Interviewer: The target is a coiled coil domain-containing protein from Gammaproteobacteria bacterium, with this sequence: MSDDKTTLEELIEALSRERDELRVQLQLAKQEMRDKWEPLEDKWGSVESRMRSLGDVTSDAGKEVLAASKVLLDEIGDAYKDIWKEIRRS

The starting nanobody, numbered sequentially along its chain, is: EVQLVESGGGLVQPGGSLRLSCAASGRTFSLISMAWFRQAPGQEREFVAGINSDGSSTLYADSVRGRFTNSRDNSKNTLYLQMNSLRAEDTAVYYCAALDVIFLILLRKPDKIDYWGQGTLVTVSS

The two are predicted to dock like this:
């Protein structure tokens, strides 16, 4: 039960490192890649907002917030993979 | 194309240890992220451990955290899983998996994996 919140925090930390690495490489990328980047920052804001409002992680509401946050992290991860592949090909 | 070959499986008693290896070939190993999955009879493949392309970051399933150690040696193109304090519940076919990015977060998802090995059986029994 308490491990659900800790596991989410580990996922956030891991993806945050990937974000920072990709941001550095994005400085050399074309405008199209930066345009793909902007909506992902909104998704990070949603994850951060959900984490600030996260209460009892064992409650039904807390479990829903954790699940939604993991979905957002997966979507960000997919987009980072796409951006990375495009940068590597250009 | 990446080819993955697992080894090191076998029969071990509860509380014992086993080290799995996965030899990779075909692509620049230092540019791919890698994971271990396992599948017990009648169950879906489940994530065990993931590691990014340079080995600086790892993720573990809650069920193995503190008992298993995922590592890689990029000079030998080899992924390792050190399994300690083994339990009957760890009995499964263990699969090596690879994803053609340097990142680790998507390794948790079997439908995102680009390459699979054929598996090695681990049996934990008295």
């Amino acid at each position: 039960m308490s491990d659900d919140k800790t596991t989410l925090e580990e996922l956030i930390e891991a993806l945050s490192r990937e974000r920072d690495e990709l941001r550095v490489q994005l400085q050399l990328a074309k405008q199209e890649m930066r345009d793909k980047w902007e909506p992902l920052e909104d998704k990070w804001g949603s994850v951060e907002s959900r984490m600030r409002s996260l209460g009892d992680v064992t409650s039904d509401a807390g479990k829903e917030v954790l699940a939604a946050s993991k979905v957002l992290l997966d979507e960000i991860g997919d987009a980072y993979k796409d951006i990375w592949k495009e940068i590597r090909r250009s | 194309e990446v080819q993955l070959v697992e080894s090191g499986g076998g029969l071990v008693q509860p509380g014992g240890s086993l080290r799995l290896s996965c030899a990779a070939s075909g692509r620049t190993f230092s540019l791919i992220s890698m994971a271990w999955f396992r599948q017990a009879p009648g169950q879906e493949r489940e994530f065990v451990a993931g590691i990014n392309s340079d080995g600086s970051s790892t993720l573990y399933a809650d069920s193995v955290r503190g008992r298993f150690t995922n590592s890689r040696d990029n000079s030998k193109n080899t992924l390792y899983l050190q399994m300690n304090s083994l339990r009957a519940e760890d009995t499964a076919v263990y699969y090596c998996a690879a994803l053609d990015v340097i990142f680790l977060i998507l390794l948790r998802k079997p439908d995102k994996i680009d390459y699979w090995g054929q598996g090695t059986l681990v049996t934990v029994s008295s």

Designer: All structures here are computed, so every binding effect is a prediction rather than a measurement.

Interviewer: Will L99Y let the binder engage the target more strongly?

Designer: No, much less strongly, the predictions say. The binder's L99, in CDR3, only grazes the target's K81, yet with tyrosine there is no reliable model of the complex. So slight a contact doesn't explain so large a loss, though the ring may crowd the loop. The starting design remains the running best.

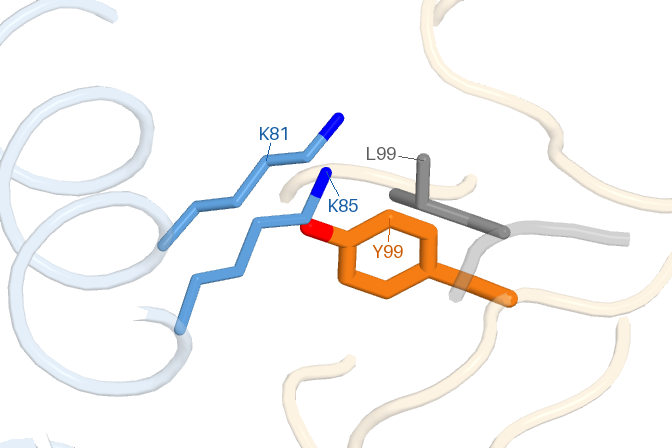
L99Y is shown near the target's K81 and K85, with the old side chain gray, the new one orange and target residues blue. Dashes in these pictures mark polar contacts in a single prediction; a bond that most other predictions lack is treated as absent in the text.

Interviewer: Does L106R tend to improve or spoil binding?

Designer: It is predicted to spoil it badly. L106, also in CDR3, lies against the target's G77, D78 and K81, and the arginine variant finds no convincing placement. Glycine lets a neighbor come very close to a helix, so a long, charged side chain may fit poorly there, even with an aspartate nearby.

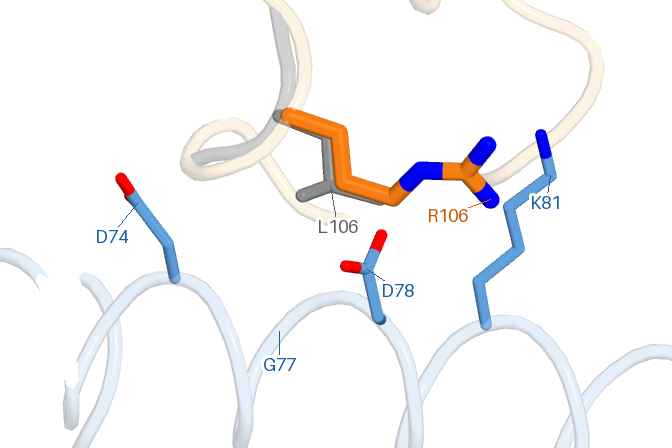
L106R is laid onto the earlier design's pose, beside the target's D74, G77, D78 and K81.

Interviewer: What is the expected binding outcome of F103S?

Designer: Probably greatly diminished binding. This CDR3 phenylalanine rests against the target's E18, L22, Y80 and W84, spanning two helical stretches. With serine, the docking becomes uncertain. A small polar group presumably cannot replace the ring's broad hydrophobic surface.

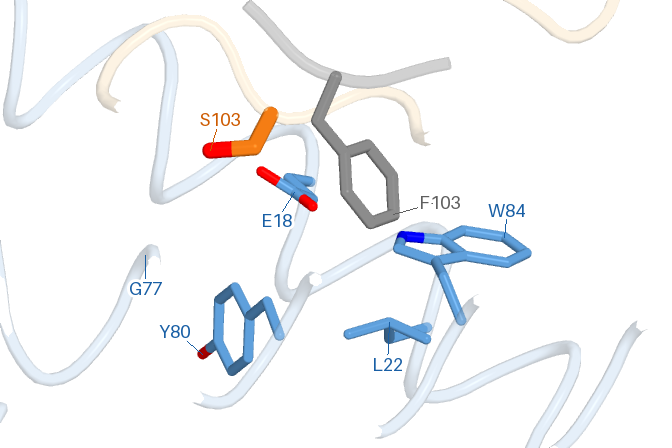
F103S is shown with the target's E18, L22, Y80 and W84.

Interviewer: Does D100E make this a better binder?

Designer: No, it is predicted to be about the same. D100 in CDR3 forms a salt bridge with the target's R88, whereas the longer glutamate just brushes the target's W84 and K85. An unfavorable approach between the binder's R27 and that same R88 also disappears, so the changes may offset each other. The running best keeps aspartate.

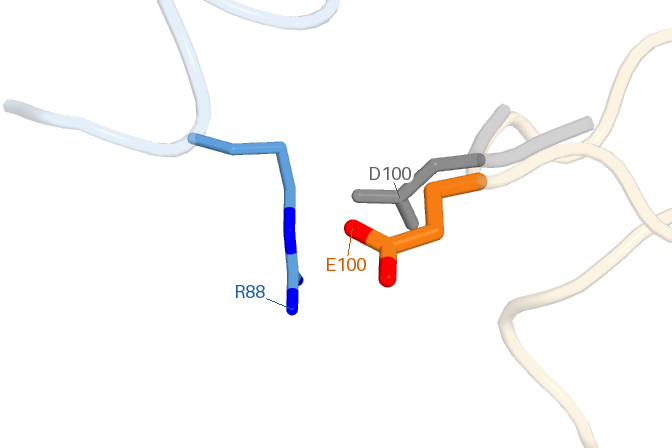
D100E is shown with the target's R88.

Interviewer: If we introduce S57R, should we expect the binder to improve?

Designer: No, expect a steep decline. S57 in CDR2 sits just within reach of the target's R17, and the mutation leaves no dependable bound arrangement. Putting one arginine beside another could bring both repulsion and crowding.

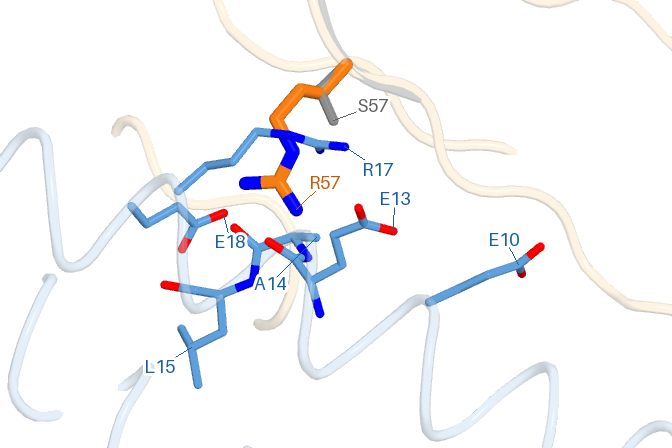
S57R is laid onto the earlier design's pose, near the target's A14, R17 and E18.

Interviewer: Briefly, L106Y and binding?

Designer: It impairs predicted binding severely. Tyrosine replaces the leucine lying on the target's G77, D78 and K81, and no trustworthy complex emerges. Since arginine also fares badly here, limited room is a plausible common cause.

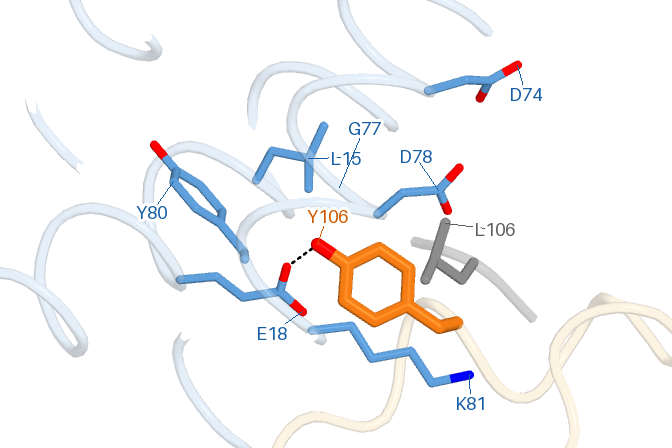
L106Y is shown with the target's G77, D78, Y80 and K81.

Interviewer: Will I102L give the binder a stronger hold on the target?

Designer: No, a far weaker one in the predictions. I102 in CDR3 nestles against the target's E21 and W84, but the leucine variant cannot be placed with confidence. The two residues match in size and greasiness, so the contacts alone don't explain this. Isoleucine's branching next to the backbone may matter for fit or loop shape.

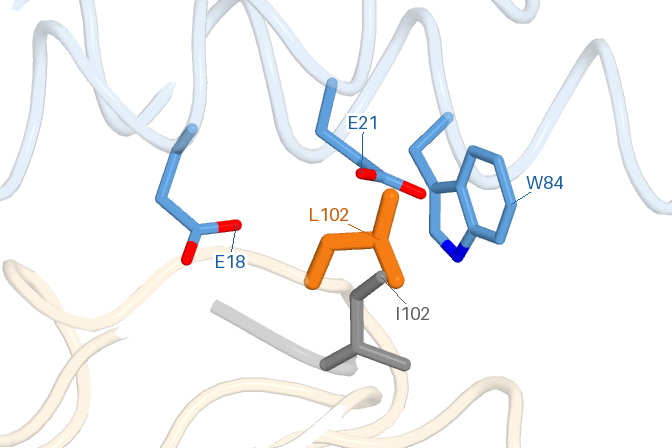
I102L is shown with the target's E18, E21 and W84.

Interviewer: And does I102T tend to help binding or spoil it?

Designer: It is expected to spoil it heavily, again leaving no clear binding mode. Threonine keeps that branching but is smaller and polar, offering less hydrophobic surface to the target's W84. Taken with leucine, this suggests the site needs both the shape and the nonpolar character of isoleucine.

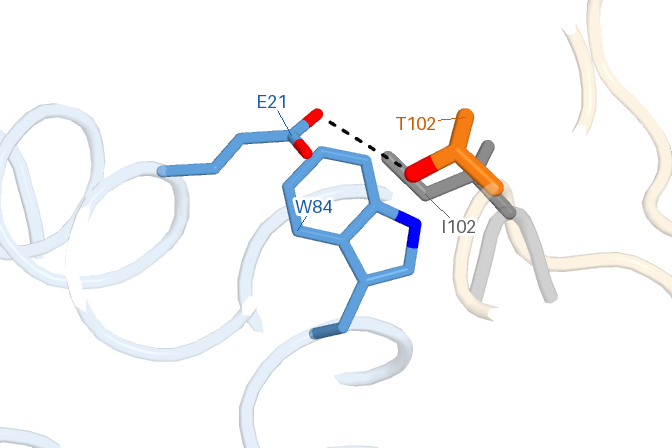
I102T is shown with the target's E21 and W84.

Interviewer: What binding outcome is expected from L106P?

Designer: Probably improved binding. Proline gives up leucine's contacts with the target's G77 and D78 but stays against K81. Elsewhere, the binder's L99 now presses on K81, its D100 gains a backbone hydrogen bond with the target's R88, and its D114 forms a salt bridge with the target's K85.

Proline is compact and restricts the backbone, so it may settle CDR3 into a better position, which would fit the trouble with larger residues here. L106P joins the running best.

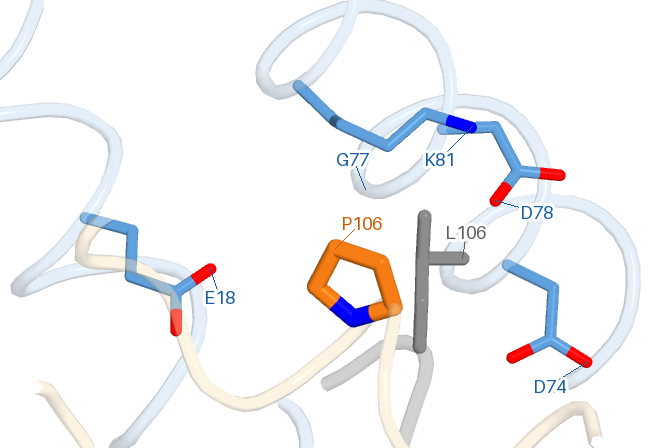
L106P is shown with the target's G77, D78 and K81.

Interviewer: Does adding L31W make a better binder?

Designer: No, a worse one by prediction. L31 in CDR1 hardly reaches the target's R88, while tryptophan lies against both W84 and R88. However, the binder's D100 loses its backbone hydrogen bond with R88, and the binder's L59 loses contact with the target's E10. The big ring may gain local contact by nudging the rest of the binder out of place. We keep leucine.

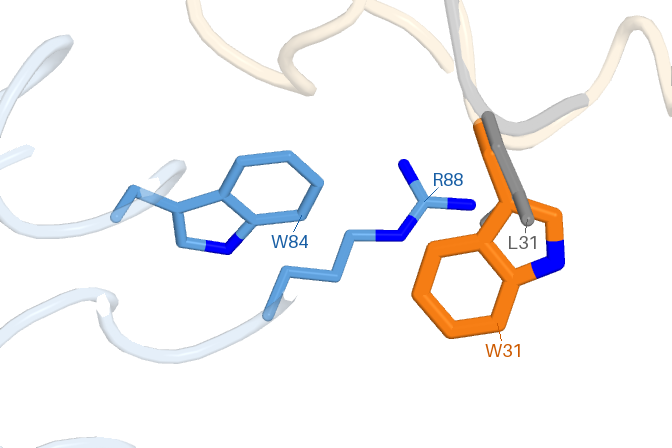
L31W is shown with the target's W84 and R88.

Interviewer: Should we expect an improvement from I102Y?

Designer: No, expect a sharp drop. Tyrosine might seem a natural partner for the target's W84, but the model no longer settles on a complex. With leucine, threonine and tyrosine all disfavored, the spot by the target's E21 and W84 appears closely matched to isoleucine.

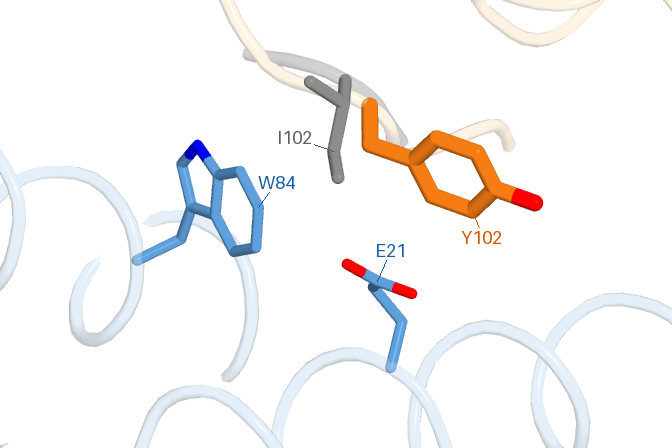
I102Y is shown with the target's E21 and W84.

Interviewer: In brief, what does R108F do to binding?

Designer: It greatly impairs it in the model. R108 in CDR3 both leans on the target's L11 and forms a salt bridge with its D74. Phenylalanine could supply nonpolar contact but no charge, which may be why the variant has no credible docked position.

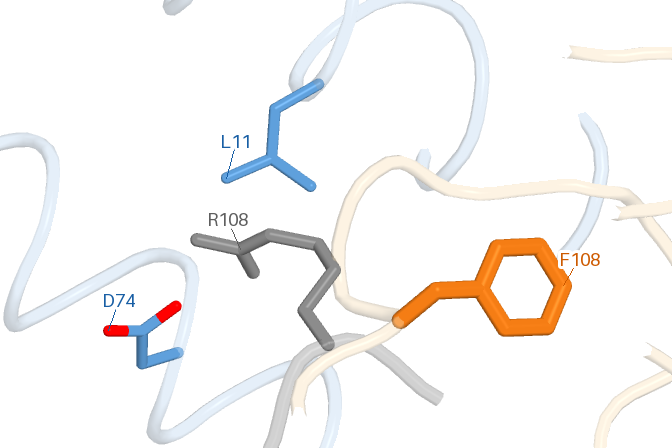
R108F is shown with the target's L11 and D74.

Interviewer: Will F103D let the binder engage more strongly?

Designer: No, it is predicted to engage far less strongly, with no well-defined complex. In the running best, F103 touches the target's E18, E21, L22, Y80, K81 and W84. Aspartate removes the ring and brings negative charge toward the glutamates. Neutral serine is also very poor, so losing the ring may be explanation enough.

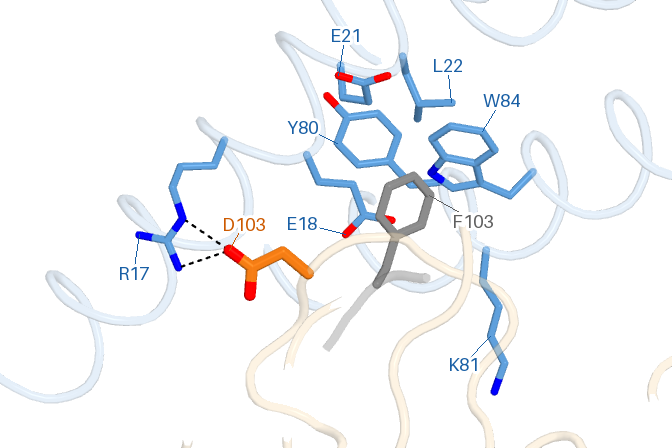
F103D is shown with the target's E18, E21, L22, Y80, K81 and W84.

Interviewer: Does D100H tend to improve binding or spoil it?

Designer: It spoils predicted binding by a wide margin. D100 now holds the target's R88 through a salt bridge and a backbone hydrogen bond, and with histidine the placement is unreliable. Glutamate is tolerated in the starting design even without that bridge, so what matters may be an acidic, non-aromatic residue near this positive patch.

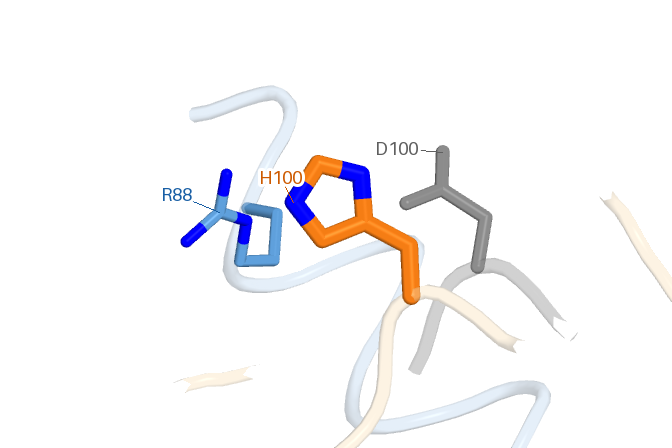
D100H is shown with the target's R88.

Interviewer: What is the expected outcome for binding with S57D?

Designer: Probably much diminished binding. In the running best, the binder's S57 makes a hydrogen bond to the target's R17. Aspartate looks like a way to turn that into a salt bridge, yet it yields no convincing complex. Both charges fare badly here, so the position may need something small and neutral, though the contacts don't settle why.

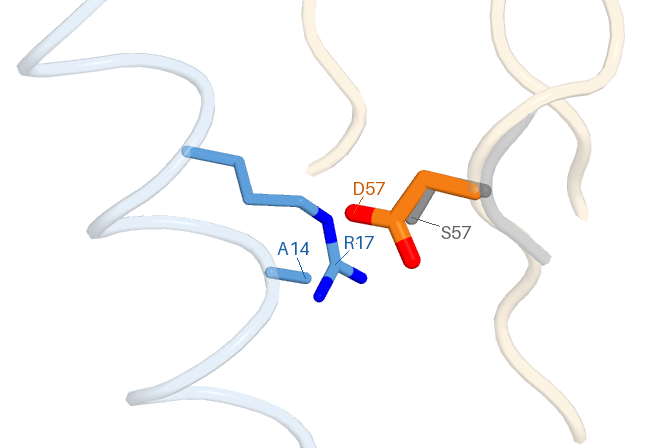
S57D is laid onto the earlier design's pose, beside the target's A14 and R17.

Interviewer: Does R108Y make the binder any better?

Designer: No, far worse according to the predictions, and its position on the target becomes uncertain. Tyrosine's hydroxyl can form hydrogen bonds, but it cannot reproduce arginine's salt bridge with the target's D74. Both aromatic replacements point to a need for positive charge on a flexible stalk that can also lie along the target's L11.

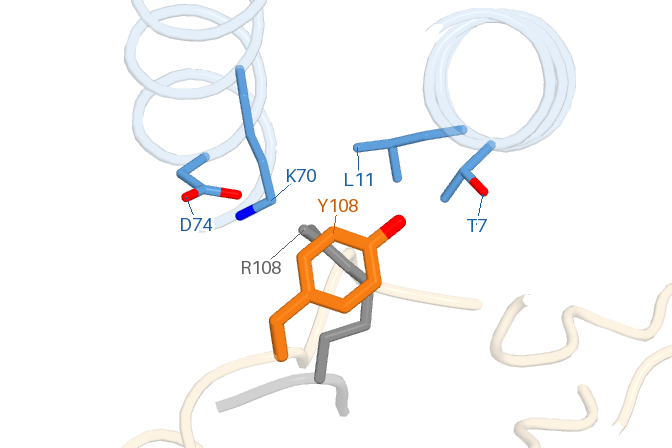
R108Y is shown with the target's L11, K70 and D74.

Interviewer: If we introduce I105F, should we expect improvement?

Designer: Yes, improvement is expected. I105 in CDR3 sits against the target's L11, L15, E18 and G77. Phenylalanine trades the packing on E18 for L73 and keeps the others, along with the backbone hydrogen bond to E18. The ring seems to fill this leucine-lined patch more fully.

The binder's V101 and F103 lose contact with the target's K81, but the like-charge approach of its R27 to the target's R88 also goes. I105F is carried forward alongside L106P.

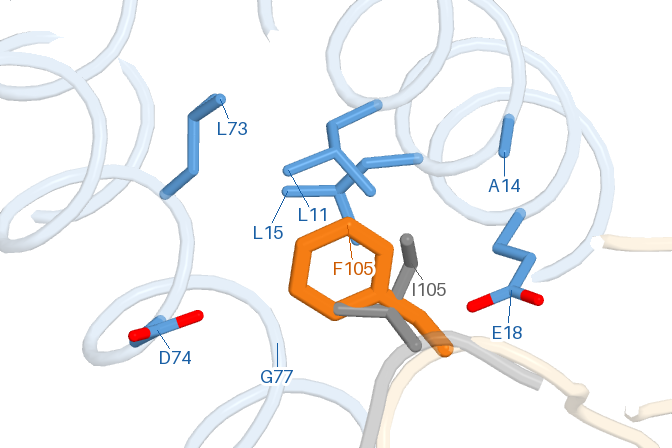
I105F is shown with the target's L11, L15, E18, L73 and G77.

Interviewer: Briefly, V101Y and binding?

Designer: It improves predicted binding. V101 in CDR3 rests on the target's W84 and K85. Tyrosine stays on W84, exchanges K85 for K81 and adds a hydrogen bond to K81's backbone. A ring with a polar tip plausibly suits this mix of aromatic surface and accessible backbone.

That seems to outweigh the binder's F103 leaving the target's Y80 and W84, and its F105 leaving G77. V101Y enters the running best.

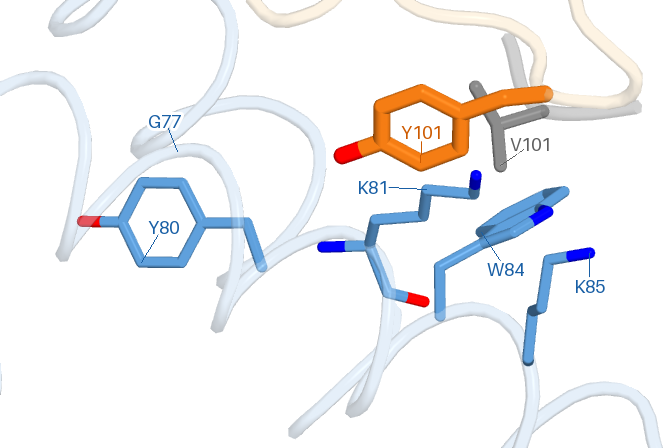
V101Y is shown with the target's K81, W84 and K85.

Interviewer: Which design comes out best overall?

Designer: The one combining V101Y, I105F and L106P. It is predicted to bind far better than the start, with a confidently modeled interface. Its sequence is: EVQLVESGGGLVQPGGSLRLSCAASGRTFSLISMAWFRQAPGQEREFVAGINSDGSSTLYADSVRGRFTNSRDNSKNTLYLQMNSLRAEDTAVYYCAALDYIFLFPLRKPDKIDYWGQGTLVTVSS

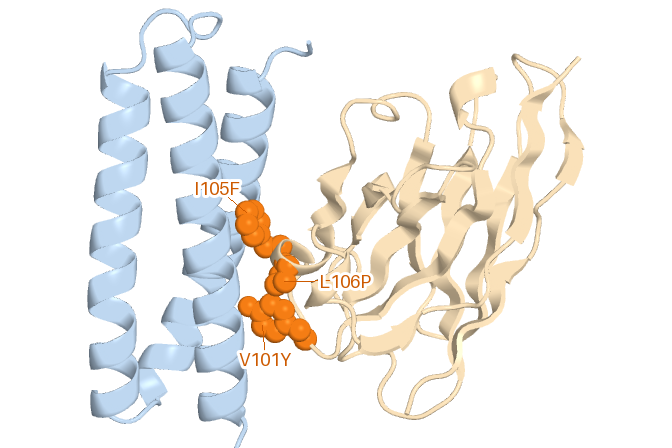
The whole final complex has the target in pale blue and the binder in pale orange, with side chains that differ from the start as orange spheres.

Interviewer: What does this target want from a binder?

Designer: The predictions favor a largely hydrophobic CDR3 lying across the target's helices. The binder's position 101 suits tyrosine, against the target's K81 and W84, and 102 suits isoleucine, also on W84. Position 103 favors its aromatic ring, which ends up against the target's E18 and E21. Position 105 prefers phenylalanine among the target's L11, L15 and L73, and backbone hydrogen bonds tie the binder's 104 and 105 to the target's E18. Proline is favored at 106, perhaps for loop shape.

Around that core, the models favor complementary charges. The binder's R108 and K109 pair with the target's D74, K112 with its D78, and framework R65 with its E10. The binder's S57 and D62 add hydrogen bonds to the target's R17 and T7 respectively, while its L59 covers the target's L11. Of these supporting positions, only 57 and 108 are probed by a mutation.

On the binder, the predictions argue against bulky rings at 31, 99 and 102, large side chains at 106, small polar residues at 103, either charge at 57, histidine at 100 and aromatics in place of R108. Even leucine for isoleucine at 102 is disfavored. Added bulk is predicted to pay at 101 and 105, where it appears to match the target surface within reach.